# Mutating a minibinder against cyclin-dependent kinase 16

The target is the protein kinase domain of human cyclin-dependent kinase 16.

Target sequence: YIKLDKLGEGTYATVYKGKSKLTDNLVALKEIRLEHEEGAPCTAIREVSLLKDLKHANIVTLHDIIHTEKSLTLVFEYLDKDLKQYLDDCGNIINMHNVKLFLFQLLRGLAYCHRQKVLHRDLKPQNLLINERGELKLADFGLARAKSIPTKTYSNEVVTLWYRPPDILLGSTDYSTQIDMWGVGCIFYEMATGRPLFPGSTVEEQLHFIFRILGTPTEETWPGILSNEEFKTYNYPKYRAEALLSHAPRLDSDGADLLTKLLQFEGRNRISAEDAMKHPFF

Starting binder sequence: LPMNLDEAREEFREFEAEIPANRETHRRIARRKGISDAETDRHFDEQVAEARRKFRELIRRLEREEREQ

Modelled complex:
Amino acid sequence: YIKLDKLGEGTYATVYKGKSKLTDNLVALKEIRLEHEEGAPCTAIREVSLLKDLKHANIVTLHDIIHTEKSLTLVFEYLDKDLKQYLDDCGNIINMHNVKLFLFQLLRGLAYCHRQKVLHRDLKPQNLLINERGELKLADFGLARAKSIPTKTYSNEVVTLWYRPPDILLGSTDYSTQIDMWGVGCIFYEMATGRPLFPGSTVEEQLHFIFRILGTPTEETWPGILSNEEFKTYNYPKYRAEALLSHAPRLDSDGADLLTKLLQFEGRNRISAEDAMKHPFF
Amino acid sequence: LPMNLDEAREEFREFEAEIPANRETHRRIARRKGISDAETDRHFDEQVAEARRKFRELIRRLEREEREQ
Repeated sequence: YIKLDKLGEGTYATVYKGKSKLTDNLVALKEIRLEHEEGAPCTAIREVSLLKDLKHANIVTLHDIIHTEKSLTLVFEYLDKDLKQYLDDCGNIINMHNVKLFLFQLLRGLAYCHRQKVLHRDLKPQNLLINERGELKLADFGLARAKSIPTKTYSNEVVTLWYRPPDILLGSTDYSTQIDMWGVGCIFYEMATGRPLFPGSTVEEQLHFIFRILGTPTEETWPGILSNEEFKTYNYPKYRAEALLSHAPRLDSDGADLLTKLLQFEGRNRISAEDAMKHPFF
Repeated sequence: LPMNLDEAREEFREFEAEIPANRETHRRIARRKGISDAETDRHFDEQVAEARRKFRELIRRLEREEREQ
């Protein structure tokens, strides 16, 4: 592979546009910086190697893994735009037909991976890649497990909390496939309105935005919440739920219903990707 | 694919036509949570105004691009 333009840099990795020497096809090279020269953890390498077996029309293909003493490079198929850039290019207004098409493709890719017991854990518009034919593909599937300790104290541009579920933000260790469904709801809202639903900069602010819109949880809406140590520490105002859908006037009753079923406090209460594909919104 | 000019105009027209039904849907959902129609309408109207601005900006851009062809 040949490195071309640098496409971006994140907390733990740098992404380059690249080209295969054999096929001349464009690739994305995700170069993960190893914090110690002792190499990547063996478990992280094994987990990433298993992701090579994920093959689906709506999943960005992992072609190859290149491991050196100082770096781990993941070779992905190349796509021109992410959903964030697509929204920006459209002036943050896309037709509802395309919202349905993109959402369905997102759900189809998720349903495939969830059947394989593989979670994304970091869904956001930047991880949804779109080609010229309007095909949507999920990038970086399963890679969150390969990360070192999450840095919630880092700068606001490195770790986005906007798509993180409230149960995870409060310390839940229940890593079920429904983790991803909260992010789907946030992305659905963002496609329908052109703006992020819960744009928090800290864990406290993120939960504040969530509770302001959905209402501060009670024992009835979230059993056990009053015993949660982080919840007690933050001492949130007792918000009543706002009309979530008054923030998305382009959604009809089917869209409103689907969005509500995605945006549940607890993962066990969220609609699955498979059931969401069967929703009357489609 | 991004909307062309005809598609953007049609989408805007459809949005405007759907406002009354979508407002009633939002009112109904909000009433179940004890929220007044007046509070719902205030938020709804703010978001309608924002959507209208975005539609108008898009349509003006596409009109300019079509003239440059």

Every structure and binding outcome described here is computed, not measured.

## I29E

What does I29E do in the binder's first helix? It is expected to leave affinity about unchanged, so the starting design stays. Glu29 rests against the target's Leu245 as Ile29 does, perhaps through the nonpolar stem of its side chain.

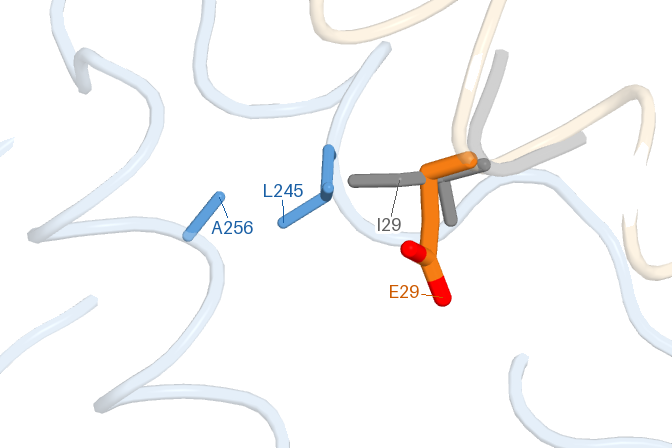
I29E beside the target's Leu245 and Ala256, with the old side chain gray, the new one orange and target residues blue. Here and below, any dashes link polar atoms that lie close in one sampled model; some don't hold up in repeat predictions, and the text doesn't count them.

## I35V

How does I35V, in the loop between the binder's helices, fare? No real change in affinity is predicted, and it is dropped. Ile35 lies against the target's Glu242, while the shorter Val35 only grazes Arg240 and Ala241.

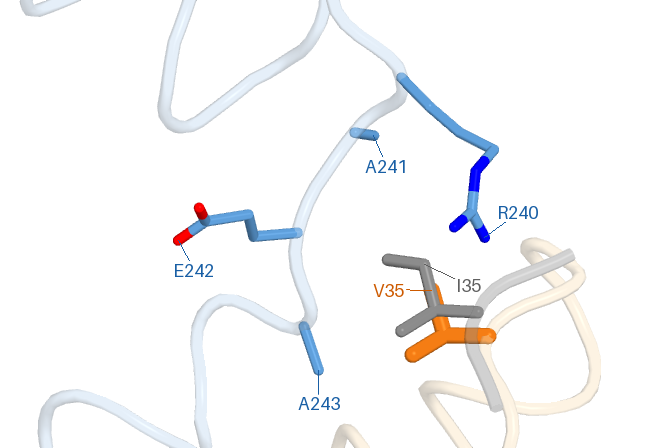
I35V with the target's Arg240 through Ala243.

## K54F

What follows from K54F in the binder's second helix? It is expected to reduce affinity sharply and is discarded. Lys54 touches the target's Ile93 and hydrogen-bonds to the Thr193 backbone. Phe54 gives up that bond and meets Asn92, Ile93 and Arg195, where a rigid ring may fit poorly.

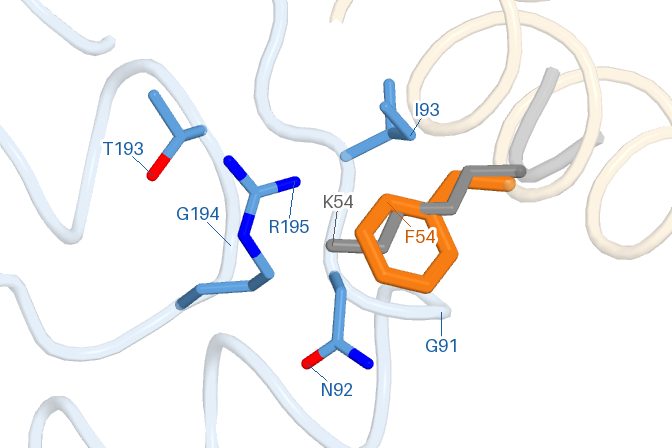
K54F with the target's Asn92, Ile93, Thr193 and Arg195.

## E11I

How does E11I in the first helix compare with the starting design? A large drop in affinity is expected, so Glu11 stays. Glu11 leans on the target's Asn95, hydrogen-bonds to the Met96 backbone and forms a salt bridge with Arg250. Isoleucine can make neither polar interaction, and the mutant has no reliably predicted placement on the target.

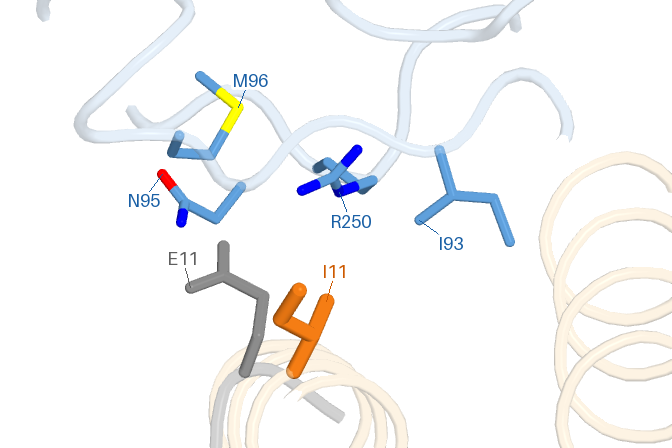
E11I with the target's Asn95, Met96 and Arg250.

## R28Q

What about R28Q, also in the first helix? Predicted affinity hardly moves, and the mutation is not kept. Neither Arg28 nor Gln28 makes lasting contact with the target.

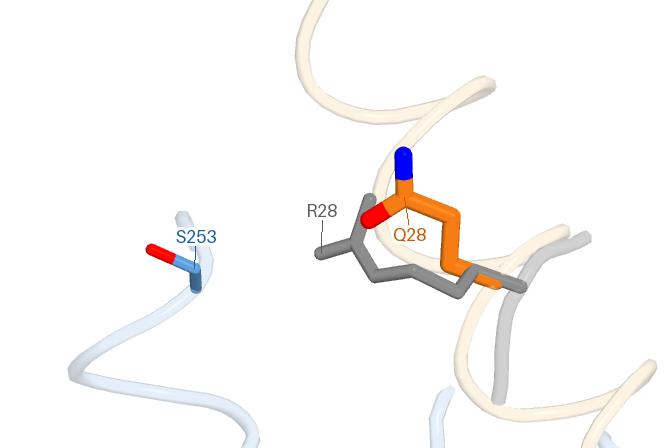
R28Q with the target's Ser253.

## K54V

What does K54V do in the second helix? Affinity is expected to stay similar, and Lys54 remains. Val54 trades the hydrogen bond to the target's Thr193 for contact with Asn92, still touching Ile93. That bond thus seems dispensable, pointing to size or shape as phenylalanine's problem.

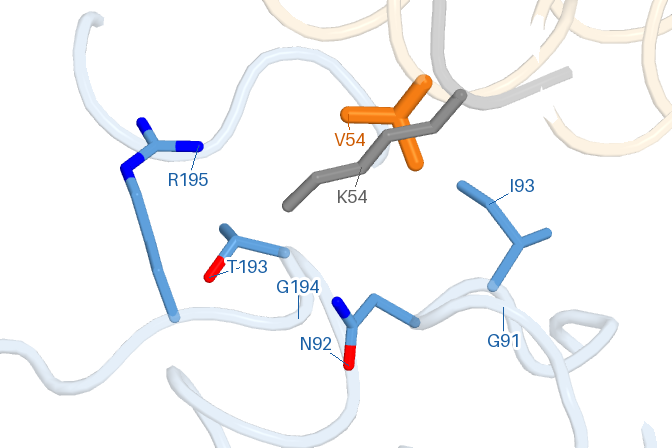
K54V with the target's Asn92, Ile93 and Thr193.

## A51M/E66L

How do A51M and E66L, both in the second helix, fare together? They are expected to enhance affinity, and this mutant becomes the best design so far. Ala51 scarcely reaches the target's Ile93, whereas the long, flexible Met51 settles against Thr193 and Arg250. Binder position 66 has no stable target contact either way. Met51 is the likelier contributor, but neither mutation is tried alone.

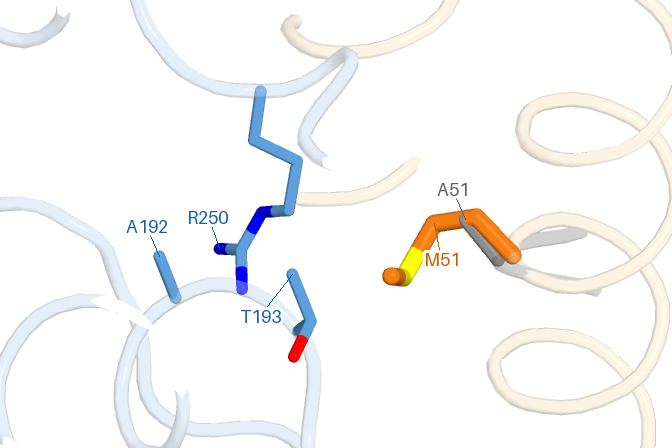
A51M with the target's Ala192, Thr193 and Arg250.

## E11I/E39D

What happens with E11I in the first helix and E39D in the second? The pair is expected to reduce affinity and is set aside. Ile11 retains only its contact with the target's Asn95, and the shorter Asp39 loses Glu39's salt bridge to Arg240. Both losses may matter. Contacts near the binder's N-terminus also slip, although its Lys54 gains a hydrogen bond to the target's Gly194 backbone. The contacts do not explain why the setback is milder than for E11I alone on the starting design.

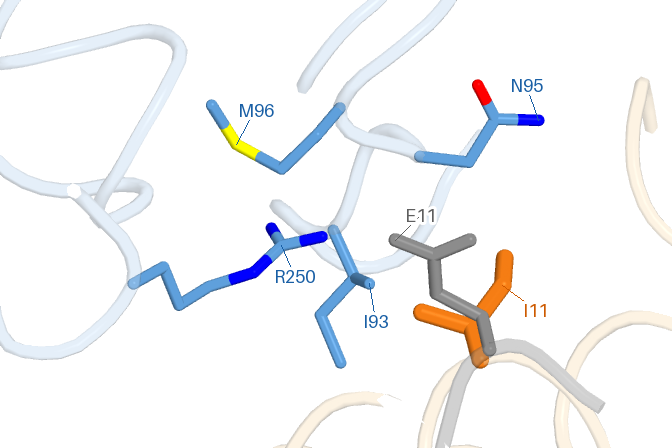
E11I with the target's Asn95, Met96 and Arg250.

## F15Y/R61Y

What comes of F15Y in the first helix with R61Y in the second? Much lower affinity is expected, and neither is kept. Phe15 sits against the target's Pro249 and Arg250, and Arg61 hydrogen-bonds to the Asp89 backbone. No dependable binding arrangement emerges for the mutant, so the two effects cannot be separated.

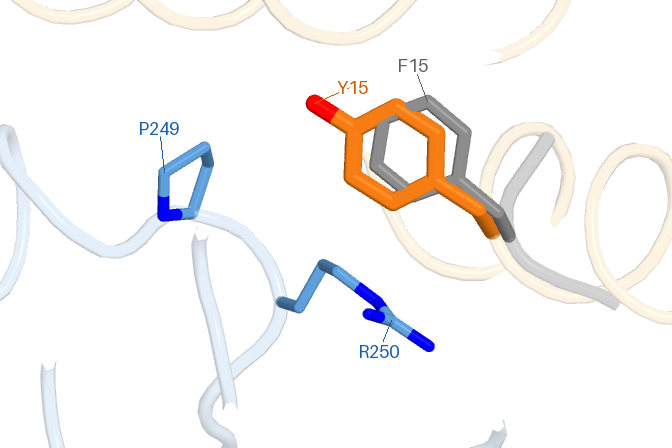
F15Y with the target's Pro249 and Arg250.

## F55Y/L58E

How do the second-helix mutations F55Y and L58E fare? They are expected to reduce affinity greatly and are discarded. Phe55 and Leu58 both cover the target's Ile93. Tyr55 keeps that contact and adds a hydrogen bond to Arg250, but Glu58 leaves Ile93 and just brushes Cys90 and Gly91. Other contacts go too, including the binder's Arg61 bond to the target's Asp89. Putting a charge beside a hydrophobic patch is a plausible cause, though tyrosine may share the responsibility.

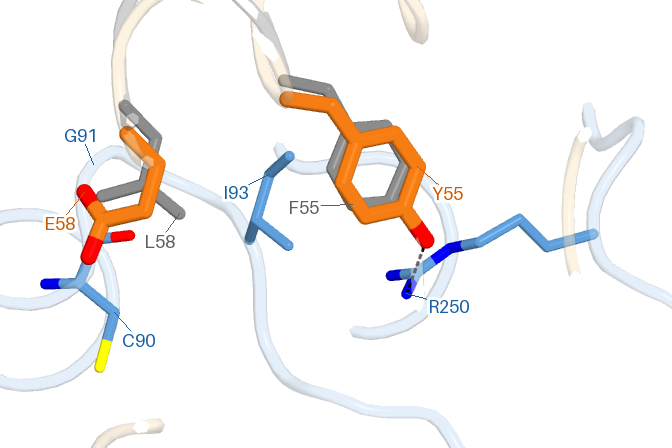
F55Y/L58E with the target's Cys90, Gly91, Ile93 and Arg250.

## E11V

What does E11V do in the first helix? Expected affinity falls, so Glu11 stays. Val11 touches the target's Asn95 but loses the Met96 hydrogen bond and Arg250 salt bridge. As with isoleucine, nonpolar contact appears unable to replace the carboxylate.

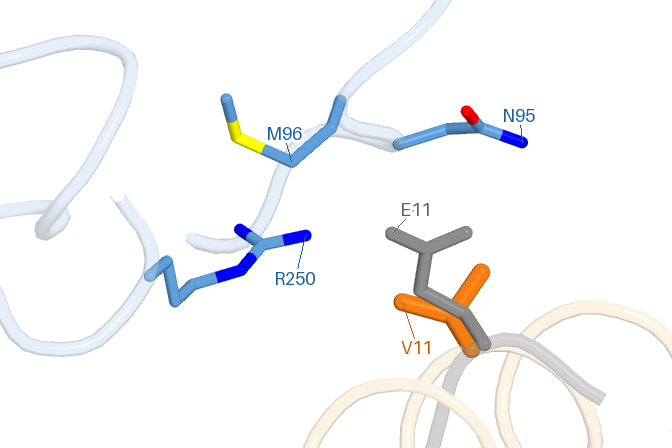
E11V with the target's Asn95, Met96 and Arg250.

## K54M

How does K54M in the second helix compare with the best design so far? It is expected to enhance affinity and is carried forward. Lys54 bonds to the target's Thr193 backbone but, in this design, also holds a positive charge near Arg195. Met54 gives up the bond, removes that repulsion and lies against Asn92 and Ile93. Valine and phenylalanine are also neutral, so methionine's flexible shape may matter, as may the neighboring Met51, absent from those mutants.

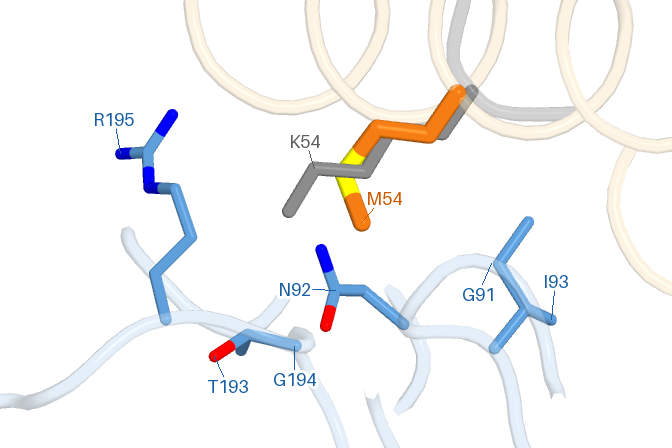
K54M with the target's Asn92, Ile93, Thr193 and Arg195.

## T25A

What is the effect of T25A in the first helix? This mutation is expected to enhance affinity, giving a new best design so far. Both residues touch the target's Ser253, but new contacts appear elsewhere. The binder's His26 hydrogen-bonds to the target's Ala248 backbone, while binder residues Ile29 and Met51 reach the target's Ala256 and Ile93, respectively. Small, helix-favoring alanine may let the binder sit closer.

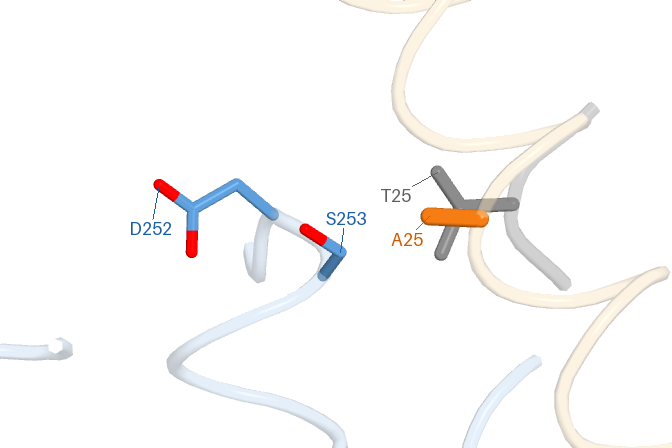
T25A with the target's Asp252 and Ser253.

## Q47A/M51T

What do Q47A and M51T do in the second helix? Affinity is expected to hold roughly steady, and they are not adopted. Ala47 still meets the target's His247 and Pro249 but loses Gln47's hydrogen bond to Arg195, and the binder's Glu50 loses its salt bridge there. Thr51 keeps the target's Arg250 while releasing Ile93 and Thr193. The binder's Phe55 gains contact with that arginine, but the contacts do not fully explain the tolerance.

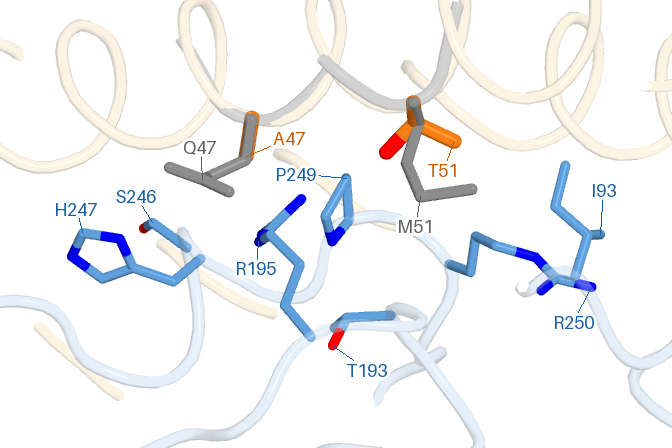
Q47A/M51T with the target's Ile93, Thr193, Arg195, His247, Pro249 and Arg250.

## F15Y

How does F15Y fare alone in the first helix? It is expected to reduce affinity severely, so Phe15 stays. Tyr15 still touches the target's Arg250 but loses Pro249, suggesting that the added hydroxyl is poorly accommodated. This mutation could by itself account for the F15Y/R61Y result.

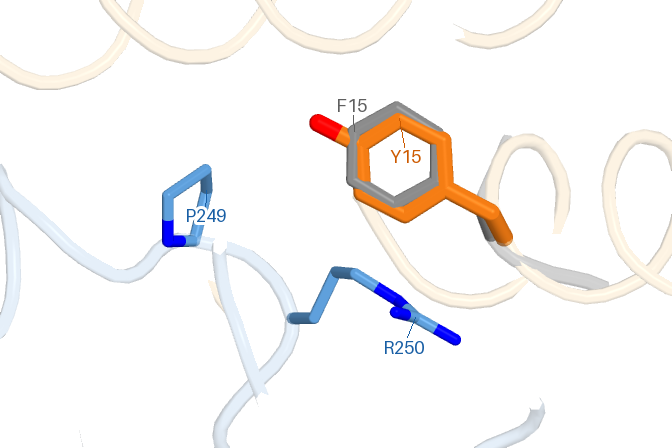
F15Y with the target's Pro249 and Arg250.

## R28Q

What does R28Q do in the first helix of the best design so far? Little difference in affinity is expected, and Arg28 remains. It only skims the target's Ser253, and Gln28 has no lasting contact. The binder's Gly34 loses its backbone hydrogen bond to the target's Arg240, apparently at little cost.

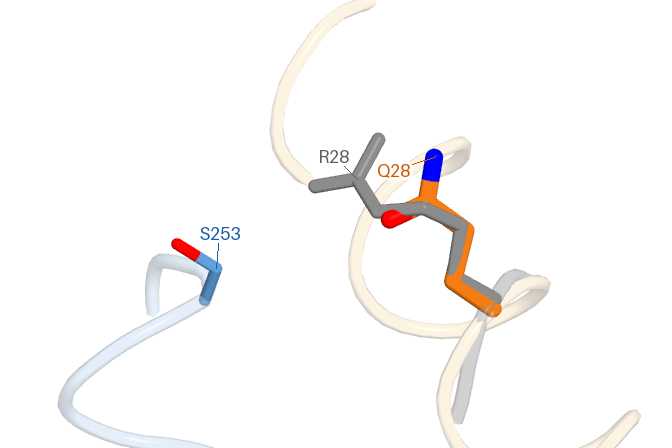
R28Q with the target's Ser253.

## I35M/T40V

What results from I35M in the loop with T40V in the second helix? The mutant is expected to reduce affinity and is not kept. Met35 preserves Ile35's contacts with the target's Glu242 and Ala243. Thr40 rests on the target's Ala243, whereas Val40 makes only glancing contact with it and Ser246. That looser fit may be the cause, but neither mutation is isolated.

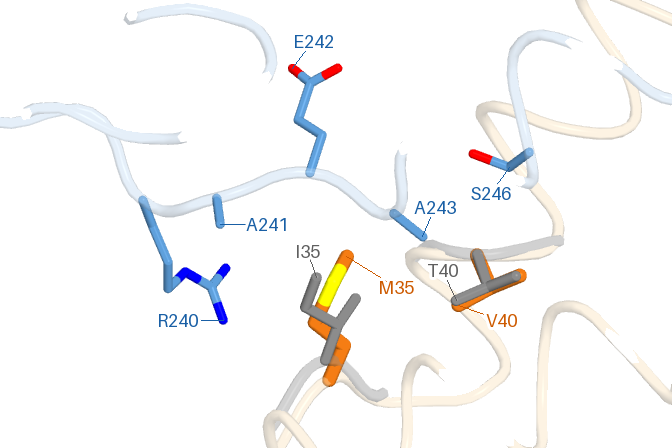
I35M/T40V with the target's Arg240 through Ala243 and Ser246.

## The design with T25A/A51M/K54M/E66L

The best design overall carries these four mutations. It is expected to enhance affinity greatly over the start, and its interface is predicted with confidence.

Final binder sequence: LPMNLDEAREEFREFEAEIPANREAHRRIARRKGISDAETDRHFDEQVAEMRRMFRELIRRLERELREQ

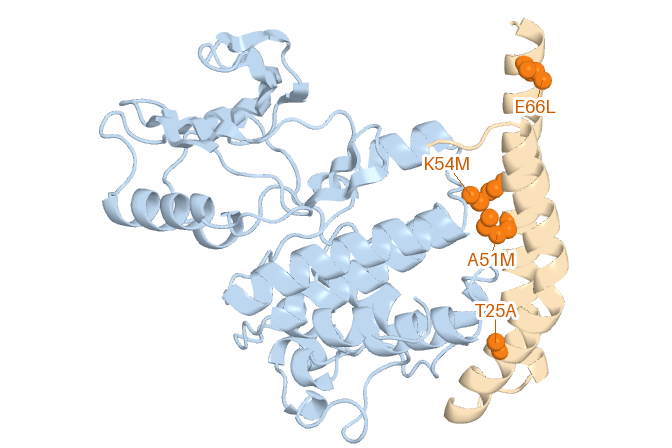
The final complex, with the target pale blue, the binder pale orange and side chains that differ from the start as orange spheres.

## What this target wants from a binder

The predictions favor glutamate at binder position 11, facing the target's Met96 backbone and Arg250, and phenylalanine at 15, against Pro249 and Arg250. They also favor nonpolar cover for the target's Ile93, supplied by the binder's Met51, Met54, Phe55 and Leu58, and a small alanine at 25, opposite the target's Ser253. The binder's Asn22 and His26 bond to the target backbone around Pro249, but are never varied.

Binder positions 28 and 29 tolerate the substitutions tried, as does 35 with valine, and 47 and 51 can shrink together. The predictions argue against isoleucine or valine at 11, tyrosine at 15 and phenylalanine at 54. F55Y/L58E and I35M/T40V are also disfavored, though only as pairs.